Q: What are the two sequences, and what is the target?
A: The target is the terminase small subunit from Caudoviricetes, the tailed phages, whose terminase helps package viral DNA. Residues are numbered along each chain as shown.
Target: MPKFSDTSPAAAEAAAKAYRGWEARKIGATWDQVAKTAGYANRGAAYNAVMGLIKELKQEAAEDLVILEEERLDSYLRALAPGIAKGEPAAINAALKISERRAKLRGLDDFDRRMAELQERRVRIEERDAVAVATMLANVVRKLELPPEQTQLARELVKAELQALGSAPDVVRGELA
Starting binder: SIRVLEVIIRMLEKFMERLRMVRSMLEEMEAKGEGDQKKVREKIKYVNEVLPSLTKYRDQLKKQLAEERAS

This is the structural model for those sequences.
């Protein structure tokens, strides 16, 4: 993979090749055509080089946008300072919205939300094992042919533990209170 | 999967306690001559077969839980 922060002649040539391949892709060239025209040994080499370039460009553009937006939000907060000093409710409310948006820009809220989503998926997979055990226990209850009251008590006990597993709070679910 | 093991172990332990209570009820029915005595005795026998099996499984899960907490 070419490293575009590297200023060596070999890195500069690799970056130039990847850029030409990207330009060809934008106008519809196949990966075989990209390999031939940009000078890669095969379509796999062309694919890896061009996609590596695109990944780096997306990362740089995304960071630049975050920095620019933070500067804009800070500019808005500075403009609101006189109204905030006077206690104007509209200025205070606007400043609170800008501060919330600024916190989200650096991904603090987004990071917590994404971690909660990943943990929720993991919990669902692990819950399958608990459901299998609960099913086995339900079969035991059925084979006993108990009076309905006793059957219900046994089933509710198992159900309560499954419900506790599915609803249990933890940091990953974004409960930061 | 420490959390899943903990839930399964609690579920098993509470269910085994429920089975012991059911066994006590059935033993009382047997002593008093209440209900279908053949079926009552069959149910007591079944609980006596199931409880050791659940105990073995619970103990295996407790060992697995200890190993996961140690790693």
């Amino acid at each position: 993979m070419p490293k575009f922060s590297d200023t060596s002649p070999a890195a500069a040539e690799a970056a130039a090749k990847a850029y030409r391949g990207w330009e060809a892709r934008k106008i519809g060239a196949t990966w075989d055509q990209v390999a031939k025209t940009a000078g890669y040994a095969n379509r796999g080499a062309a694919y890896n080089a061009v996609m590596g370039l695109i990944k780096e460009l997306k990362q740089e553009a995304a960071e630049d946008l975050v920095i620019l937006e933070e500067e804009r939000l800070d500019s808005y907060l500075r403009a609101l300072a006189p109204g905030i000093a006077k206690g104007e409710p509209a200025a205070i409310n606007a400043a609170l919205k800008i501060s919330e948006r600024r916190a989200k820009l650096r991904g603090l809220d987004d990071f917590d939300r994404r971690m909660a989503e990943l943990q929720e998926r993991r919990v669902r997979i692990e819950e399958r094992d608990a459901v299998a055990v609960a099913t086995m226990l339900a079969n035991v209850v059925r084979k006993l042919e108990l009076p309905p009251e006793q059957t219900q008590l046994a089933r509710e006990l198992v159900k309560a533990e499954l419900q506790a597993l599915g609803s249990a709070p933890d940091v990953v679910r974004g409960e930061l209170a | 999967s420490i959390r899943v093991l903990e839930v399964i172990i609690r579920m098993l332990e509470k269910f085994m306690e429920r089975l012991r209570m059911v066994r006590s009820m059935l033993e009382e029915m047997e002593a008093k001559g209440e209900g279908d005595q053949k079926k009552v005795r069959e149910k007591i026998k079944y609980v006596n077969e199931v409880l050791p099996s659940l105990t073995k499984y619970r103990d295996q899960l407790k060992k697995q839980l200890a190993e996961e907490r140690a790693s």

Q: What does the site look like?
A: It is mostly helical and greasy, rich in leucine, valine and methionine, with acidic residues such as Glu126, Asp129 and Glu161 around it. The binder lays two helices on it. In helix 1, Ile8, Met11 and Phe15 face greasy target residues, while Arg10 and Lys14 pair with the target's Glu161. Helix 2 adds Tyr46, Val50, Leu54 and Tyr57. Both the structures and the verdicts on binding here are computed; nobody has measured them in an experiment. The starting binder is the first incumbent.

Q: The first step is M25Q, late in helix 1, where Met25 rests on the target's Gln150. Does the variant show enhanced predicted affinity over the incumbent?
A: No, diminished, by prediction. The model places the new side chain without confidence, so only the old contact can be read. Glutamine is more polar than methionine, which may cost some greasy packing. The incumbent stays.

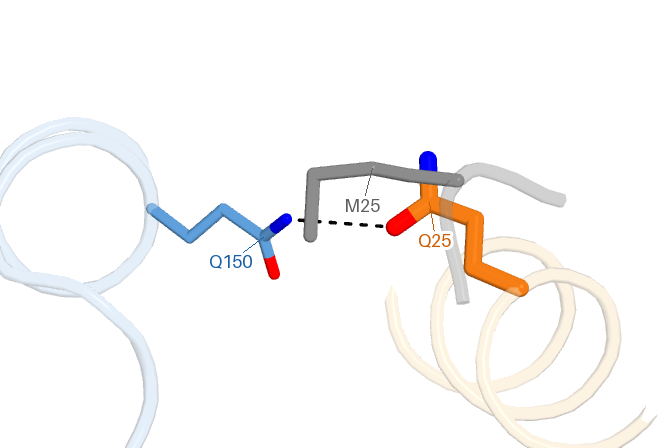
M25Q in close-up, with the old side chain in gray, the new one in orange and the target's Gln150 in blue. In every panel, a dashed line is a polar contact in that particular model; a bond that most other predictions lack is treated as absent in the text.

Q: Next is L54F, in helix 2, where Leu54 packs against the target's Leu137. Could you say whether the binder is now expected to attach better?
A: No, it is predicted to attach less well. Phenylalanine is just as greasy but bulkier, so a poor fit is a reasonable inference, though the variant's own contacts are not reliably modelled. Leu54 stays.

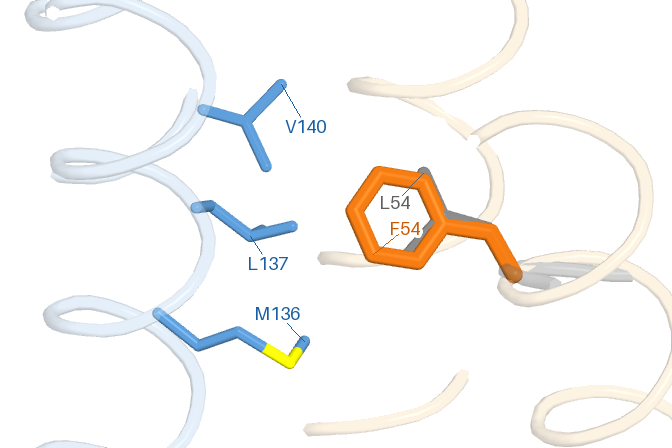
L54F, laid onto the earlier design's pose, near the target's Met136, Leu137 and Val140.

Q: The next step is R18H, in the middle of helix 1. Arg18 lies against the target's Leu153 and Ala154. Is the swap favourable or unfavourable for predicted binding?
A: Neither; it looks neutral in the prediction. His18 keeps both contacts, adds Gln150 and Leu157, and hydrogen-bonds to the backbone of the target's Gln150. The contacts don't show why these additions bring no gain. The incumbent keeps Arg18.

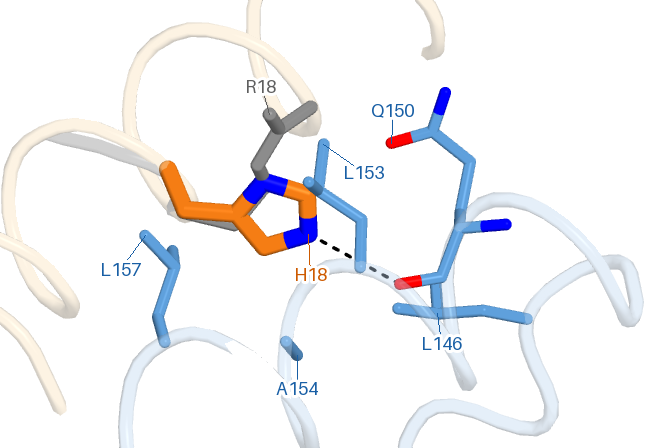
R18H, with the old binder laid onto the new pose, near the target's Leu146, Gln150, Leu153, Ala154 and Leu157.

Q: Now three swaps together: S1F at the start of the chain, R10Y in helix 1 and Y46W in helix 2. Does this variant show enhanced predicted affinity?
A: No, greatly diminished, by prediction. Ser1 touched the target's Glu126, Arg10 formed a salt bridge with Glu161, and Tyr46 packed on Val140, Lys143 and Leu144. Tyrosine carries no positive charge to offer Glu161, a likely cost, but the step can't say which swap does the harm. All three are dropped.

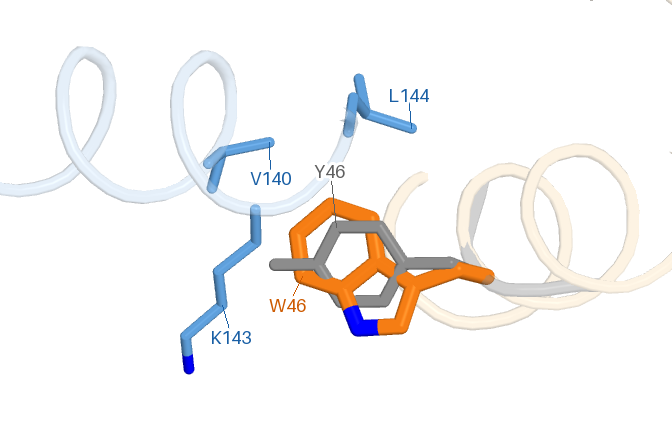
Y46W, laid onto the earlier design's pose, beside the target's Val140, Lys143 and Leu144.

Q: Another trio, all in helix 1: L12F, K14F and R18K. Is the binder expected to attach better than before?
A: No, it is predicted to attach far less well. Leu12 only grazed the target, while Lys14 packed on Leu157 and paired with Glu161, and Arg18 lay on Leu153 and Ala154. Phenylalanine at 14 can't keep that charge pairing, which may matter, but the blame can't be divided. The incumbent is unchanged.

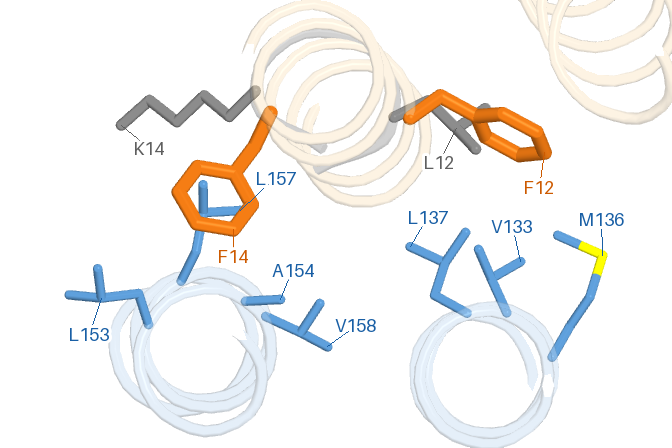
L12F and K14F, laid onto the earlier design's pose, near the target's Val133, Met136, Leu137, Leu153, Ala154, Leu157 and Val158.

Q: Then F15Y alone. Phe15 sits in helix 1 among the target's Leu137, Val140, Val141 and Val158. Favourable or unfavourable?
A: Strongly unfavourable, in the prediction. The swap adds little more than a hydroxyl, so the likely problem is a polar group in greasy surroundings. The modelled pose is too uncertain to show where it goes. Phe15 stays.

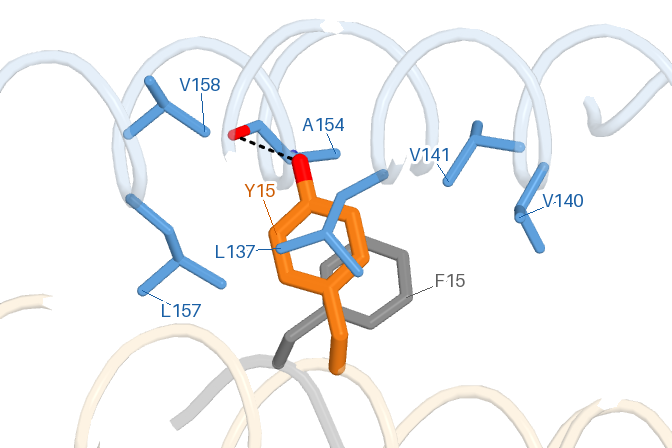
F15Y near the target's Leu137, Val140, Val141, Ala154, Leu157 and Val158.

Q: The next step combines S1G, R3E and K14A. Does it show enhanced predicted affinity over the incumbent?
A: No, diminished, by prediction. Arg3 had hydrogen-bonded to the backbone of the target's Ala164, Lys14 had paired with Glu161, and Ser1 had touched Glu126. Losing two positive charges beside an acidic target surface plausibly hurts, though no swap is tested alone. None is kept.

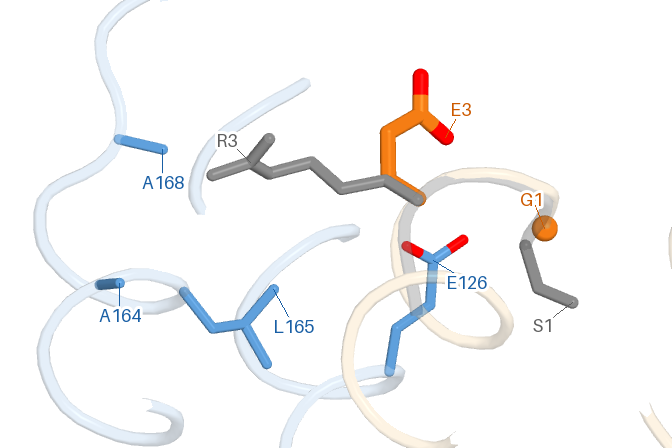
S1G and R3E, laid onto the earlier design's pose, near the target's Glu126, Ala164, Leu165 and Ala168.

Q: Now R18F in helix 1, with S53H and Q60M in helix 2, where Ser53 and Gln60 have no steady contact with the target. Is the binder expected to attach better?
A: Yes, far better, by prediction. Phe18 packs on the target's Leu146 and Ala154, His53 reaches Phe111, and Met60 reaches Met115 and Gln119. More greasy and aromatic surface against the target is the likely reason, but the gain belongs to the trio. All three swaps carry forward into a new incumbent.

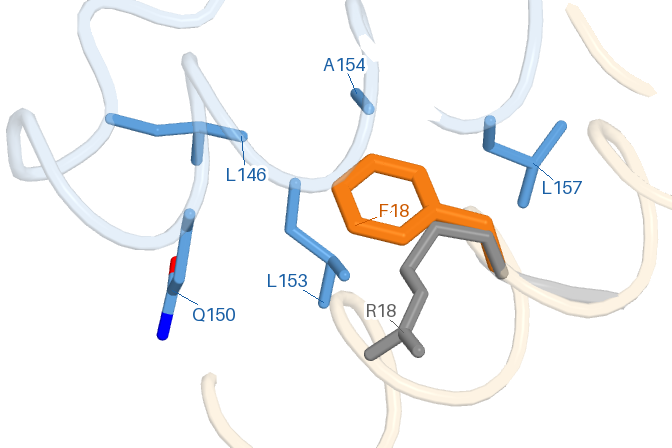
R18F, with the old binder laid onto the new pose, near the target's Leu146, Gln150, Leu153, Ala154 and Leu157.

Q: On this new incumbent, F15L is tried. Favourable or unfavourable?
A: Unfavourable, as predicted. Leu15 keeps the target's Leu137 but loses Val140 and Val141, and the binder's Met11 and Lys14 each lose a contact too. A smaller side chain without a ring probably fills the space less well. Phe15 stays.

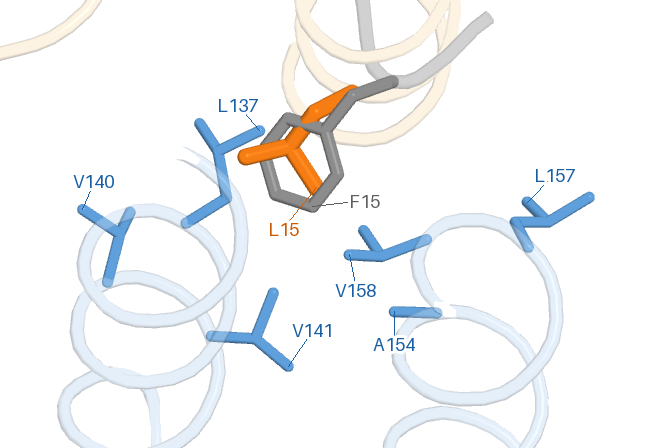
F15L near the target's Leu137, Val140, Val141, Ala154, Leu157 and Val158.

Q: Three helix 1 swaps follow: I8V, M11E and F18I. Does the variant show enhanced predicted affinity?
A: No, greatly diminished, by prediction. Ile8 had packed on the target's Ala130 and Val133, Phe18 on Leu146 and Ala154, and Met11 on a greasy patch that also includes Glu161. A glutamate at 11 would put like charges close together, a plausible penalty, but the swaps aren't separated. The incumbent holds.

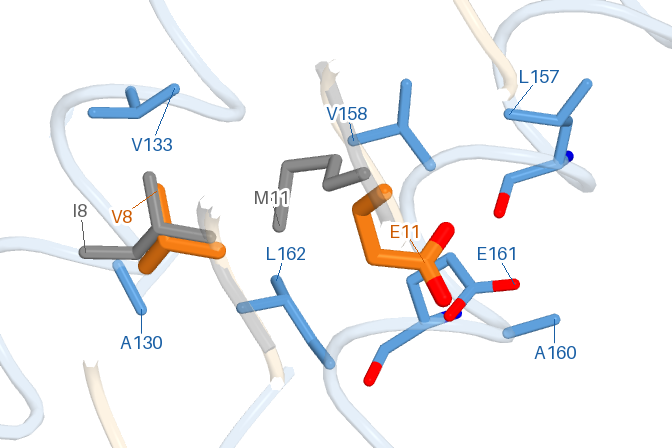
M11E and I8V, laid onto the earlier design's pose, near the target's Ala130, Val133, Leu157, Val158, Ala160, Glu161 and Leu162.

Q: Next, Y57E in helix 2, where Tyr57 packs on the target's Met115 and Met136. Is the binder expected to attach better?
A: No, it is predicted to attach less well. Glu57 has no steady contact with the target, the whole pose shifts, and the binder's Val4 lets go of Ile125 and Glu127. A charged side chain is a poor match for two methionines. Tyr57 stays.

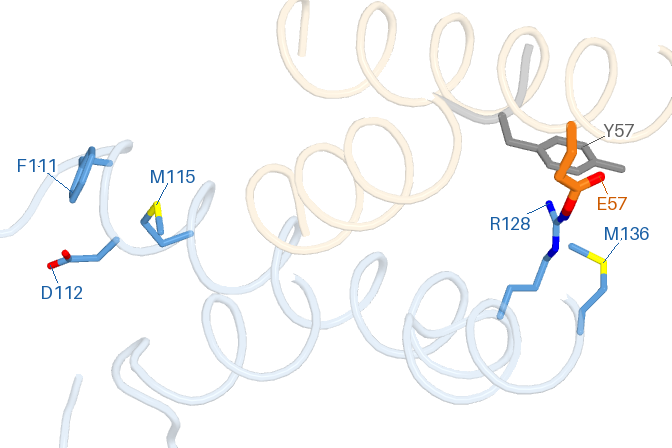
Y57E near the target's Phe111, Asp112, Met115, Arg128 and Met136.

Q: Then R3S and F18L in helix 1, with R69K near the end of helix 2. Favourable or unfavourable?
A: Strongly unfavourable, in the prediction. Ser3 loses the hydrogen bonds Arg3 made to the backbone of the target's Ala164 and Ser167. Leu18 gives up Leu146 for Leu153, and position 69 hardly met the target to begin with. The shorter Ser3 probably can't reach as far, but the loss can't be pinned on one swap. None is kept.

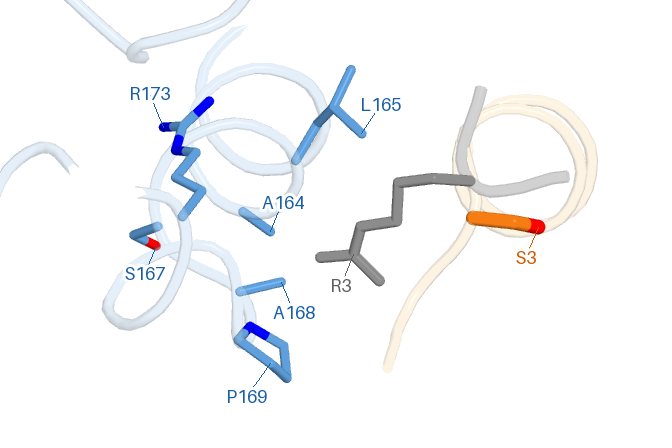
R3S near the target's Ala164, Leu165, Ser167, Ala168, Pro169 and Arg173.

Q: Now F18W alone. Does it show enhanced predicted affinity over the incumbent?
A: Yes, enhanced, by prediction. Trp18 keeps the target's Leu146 and Ala154, adds Val141, Leu144, Leu153 and Leu157, and hydrogen-bonds to the backbone of Gln150. Its larger aromatic surface likely outweighs small losses at the binder's Arg3, Arg10 and Lys14. Trp18 joins His53 and Met60 in the new incumbent.

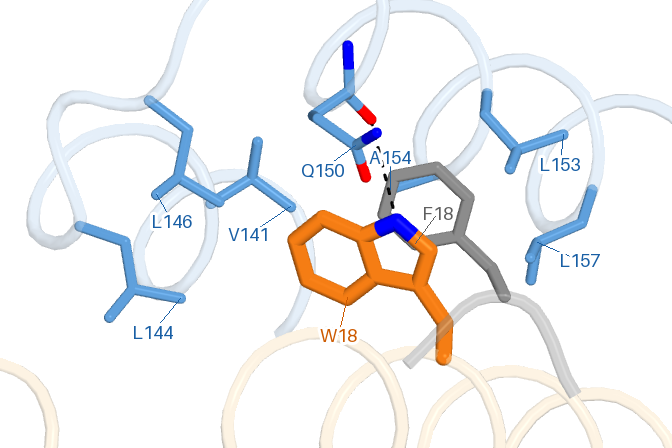
F18W near the target's Val141, Leu144, Leu146, Gln150, Leu153, Ala154 and Leu157.

Q: F15Y returns, this time with L61F and Q64M in helix 2. Is the binder expected to attach better?
A: No, it is predicted to attach far less well. Tyr15 hydrogen-bonds to the backbone of the target's Leu137 but loses Val140. Phe61 leaves Ile125 for Met115, Leu118 and Val133, while the binder's Val50 and His53 both lose Phe111. The tyrosine hydroxyl may again be unwelcome, as when F15Y was tried alone, but the trio shares the result. The incumbent stays.

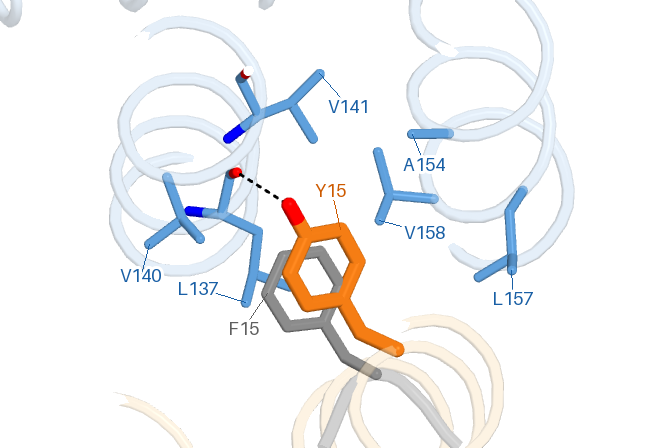
F15Y near the target's Leu137, Val140, Val141, Ala154, Leu157 and Val158.

Q: Next comes Y57F, which removes only the hydroxyl from Tyr57. Favourable or unfavourable?
A: Unfavourable, as predicted. Phe57 keeps the target's Met115 and Leu118 but trades Gln119 for Val133. The tyrosine's polar group may suit the neighbourhood of Gln119, though the contacts explain this only weakly. Tyr57 stays.

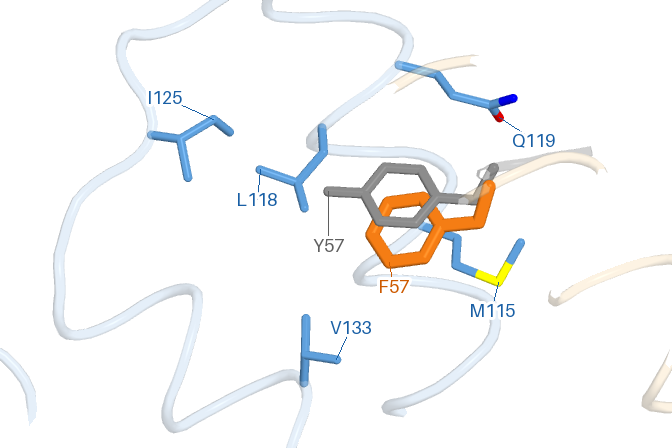
Y57F near the target's Met115, Leu118, Gln119, Ile125 and Val133.

Q: Then F15I, with K43R and Q64K in helix 2. Does this variant show enhanced predicted affinity?
A: No, greatly diminished, by prediction. Ile15 loses the target's Val140 and Val141, though it picks up Ala154 and Val158. Arg43 keeps Lys43's hydrogen bonds to the backbone of Leu144 and Glu145, and position 64 had little contact to lose. Losing the aromatic ring at 15 is a plausible cause, not an isolated one. All three are dropped.

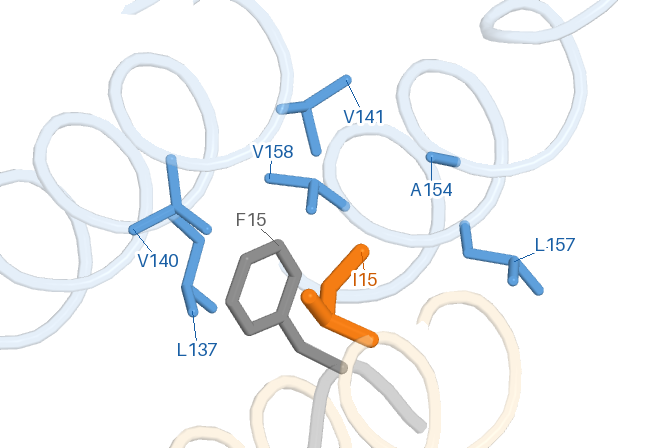
F15I near the target's Leu137, Val140, Val141, Ala154, Leu157 and Val158.

Q: Now F15Q alone. Is the binder expected to attach better than before?
A: No, it is predicted to attach less well. Gln15 holds on to the target's Leu137 but not Val140 or Val141, and the binder's Trp18 loses Leu157. A polar amide is probably a poor partner for those valines. Phe15 stays.

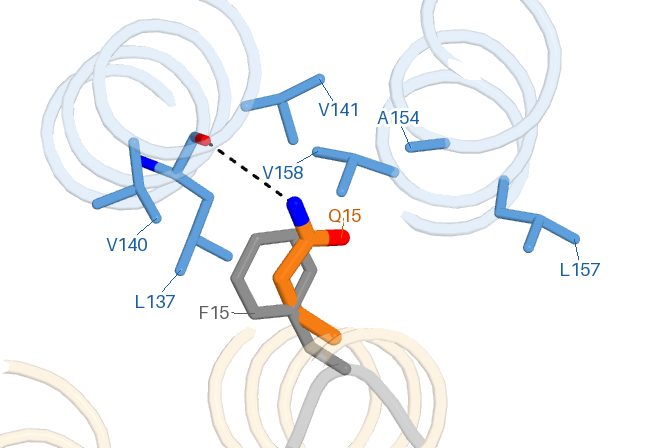
F15Q near the target's Leu137, Val140, Val141, Ala154, Leu157 and Val158.

Q: And I8N, early in helix 1, where Ile8 packs on the target's Asp129, Ala130 and Val133?
A: Strongly unfavourable for binding, in the prediction. Asn8 keeps only Val133, and the binder's Met11 and Trp18 each lose a leucine contact. Swapping a greasy side chain for a polar one is the likely cost. Ile8 stays.

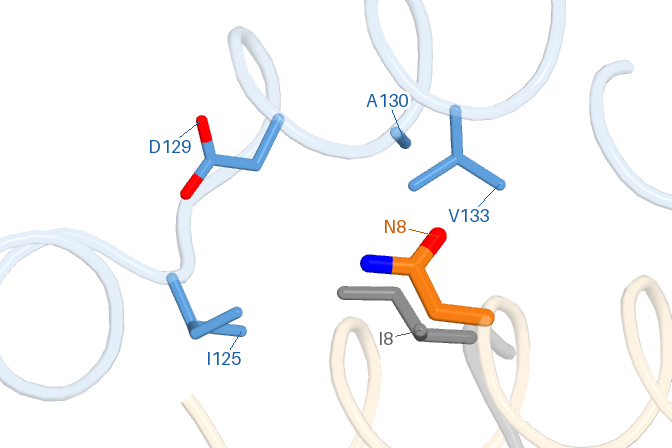
I8N near the target's Ile125, Asp129, Ala130 and Val133.

Q: Which design ends up on top?
A: The incumbent carrying R18W, S53H and Q60M, predicted to bind far better than the starting binder.
Final binder: SIRVLEVIIRMLEKFMEWLRMVRSMLEEMEAKGEGDQKKVREKIKYVNEVLPHLTKYRDMLKKQLAEERAS

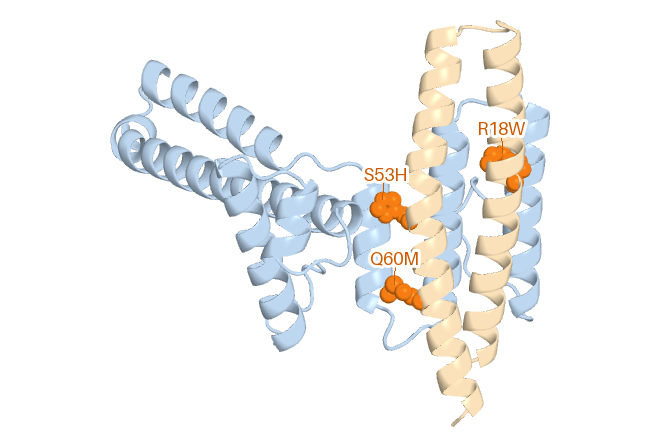
The whole final complex, with the target in pale blue, the binder in pale orange and the side chains that differ from the start as orange spheres.

Q: So what does this target want from a binder?
A: The predictions favor a greasy, well-filled helix 1. Position 15 wants phenylalanine: tyrosine, leucine and glutamine each do worse alone, and isoleucine fares badly in company. Position 18 wants a large aromatic, with tryptophan ahead of phenylalanine; histidine merely matches the original arginine. Position 8 wants isoleucine rather than asparagine, and position 25 methionine rather than glutamine.

In helix 2, the predictions favor leucine over phenylalanine at 54, and tyrosine over both phenylalanine and glutamate at 57. Histidine at 53 and methionine at 60 look useful, but they were only tested together with a change at 18.

Basic side chains at 3, 10 and 14 suit the backbone and acidic partners they meet, notably the target's Glu161. That lesson is tentative, because their replacements always came in groups. What to avoid, on these predictions, is polar or charged groups facing the target's greasy patches, and the assumption that a bulkier side chain always fits better.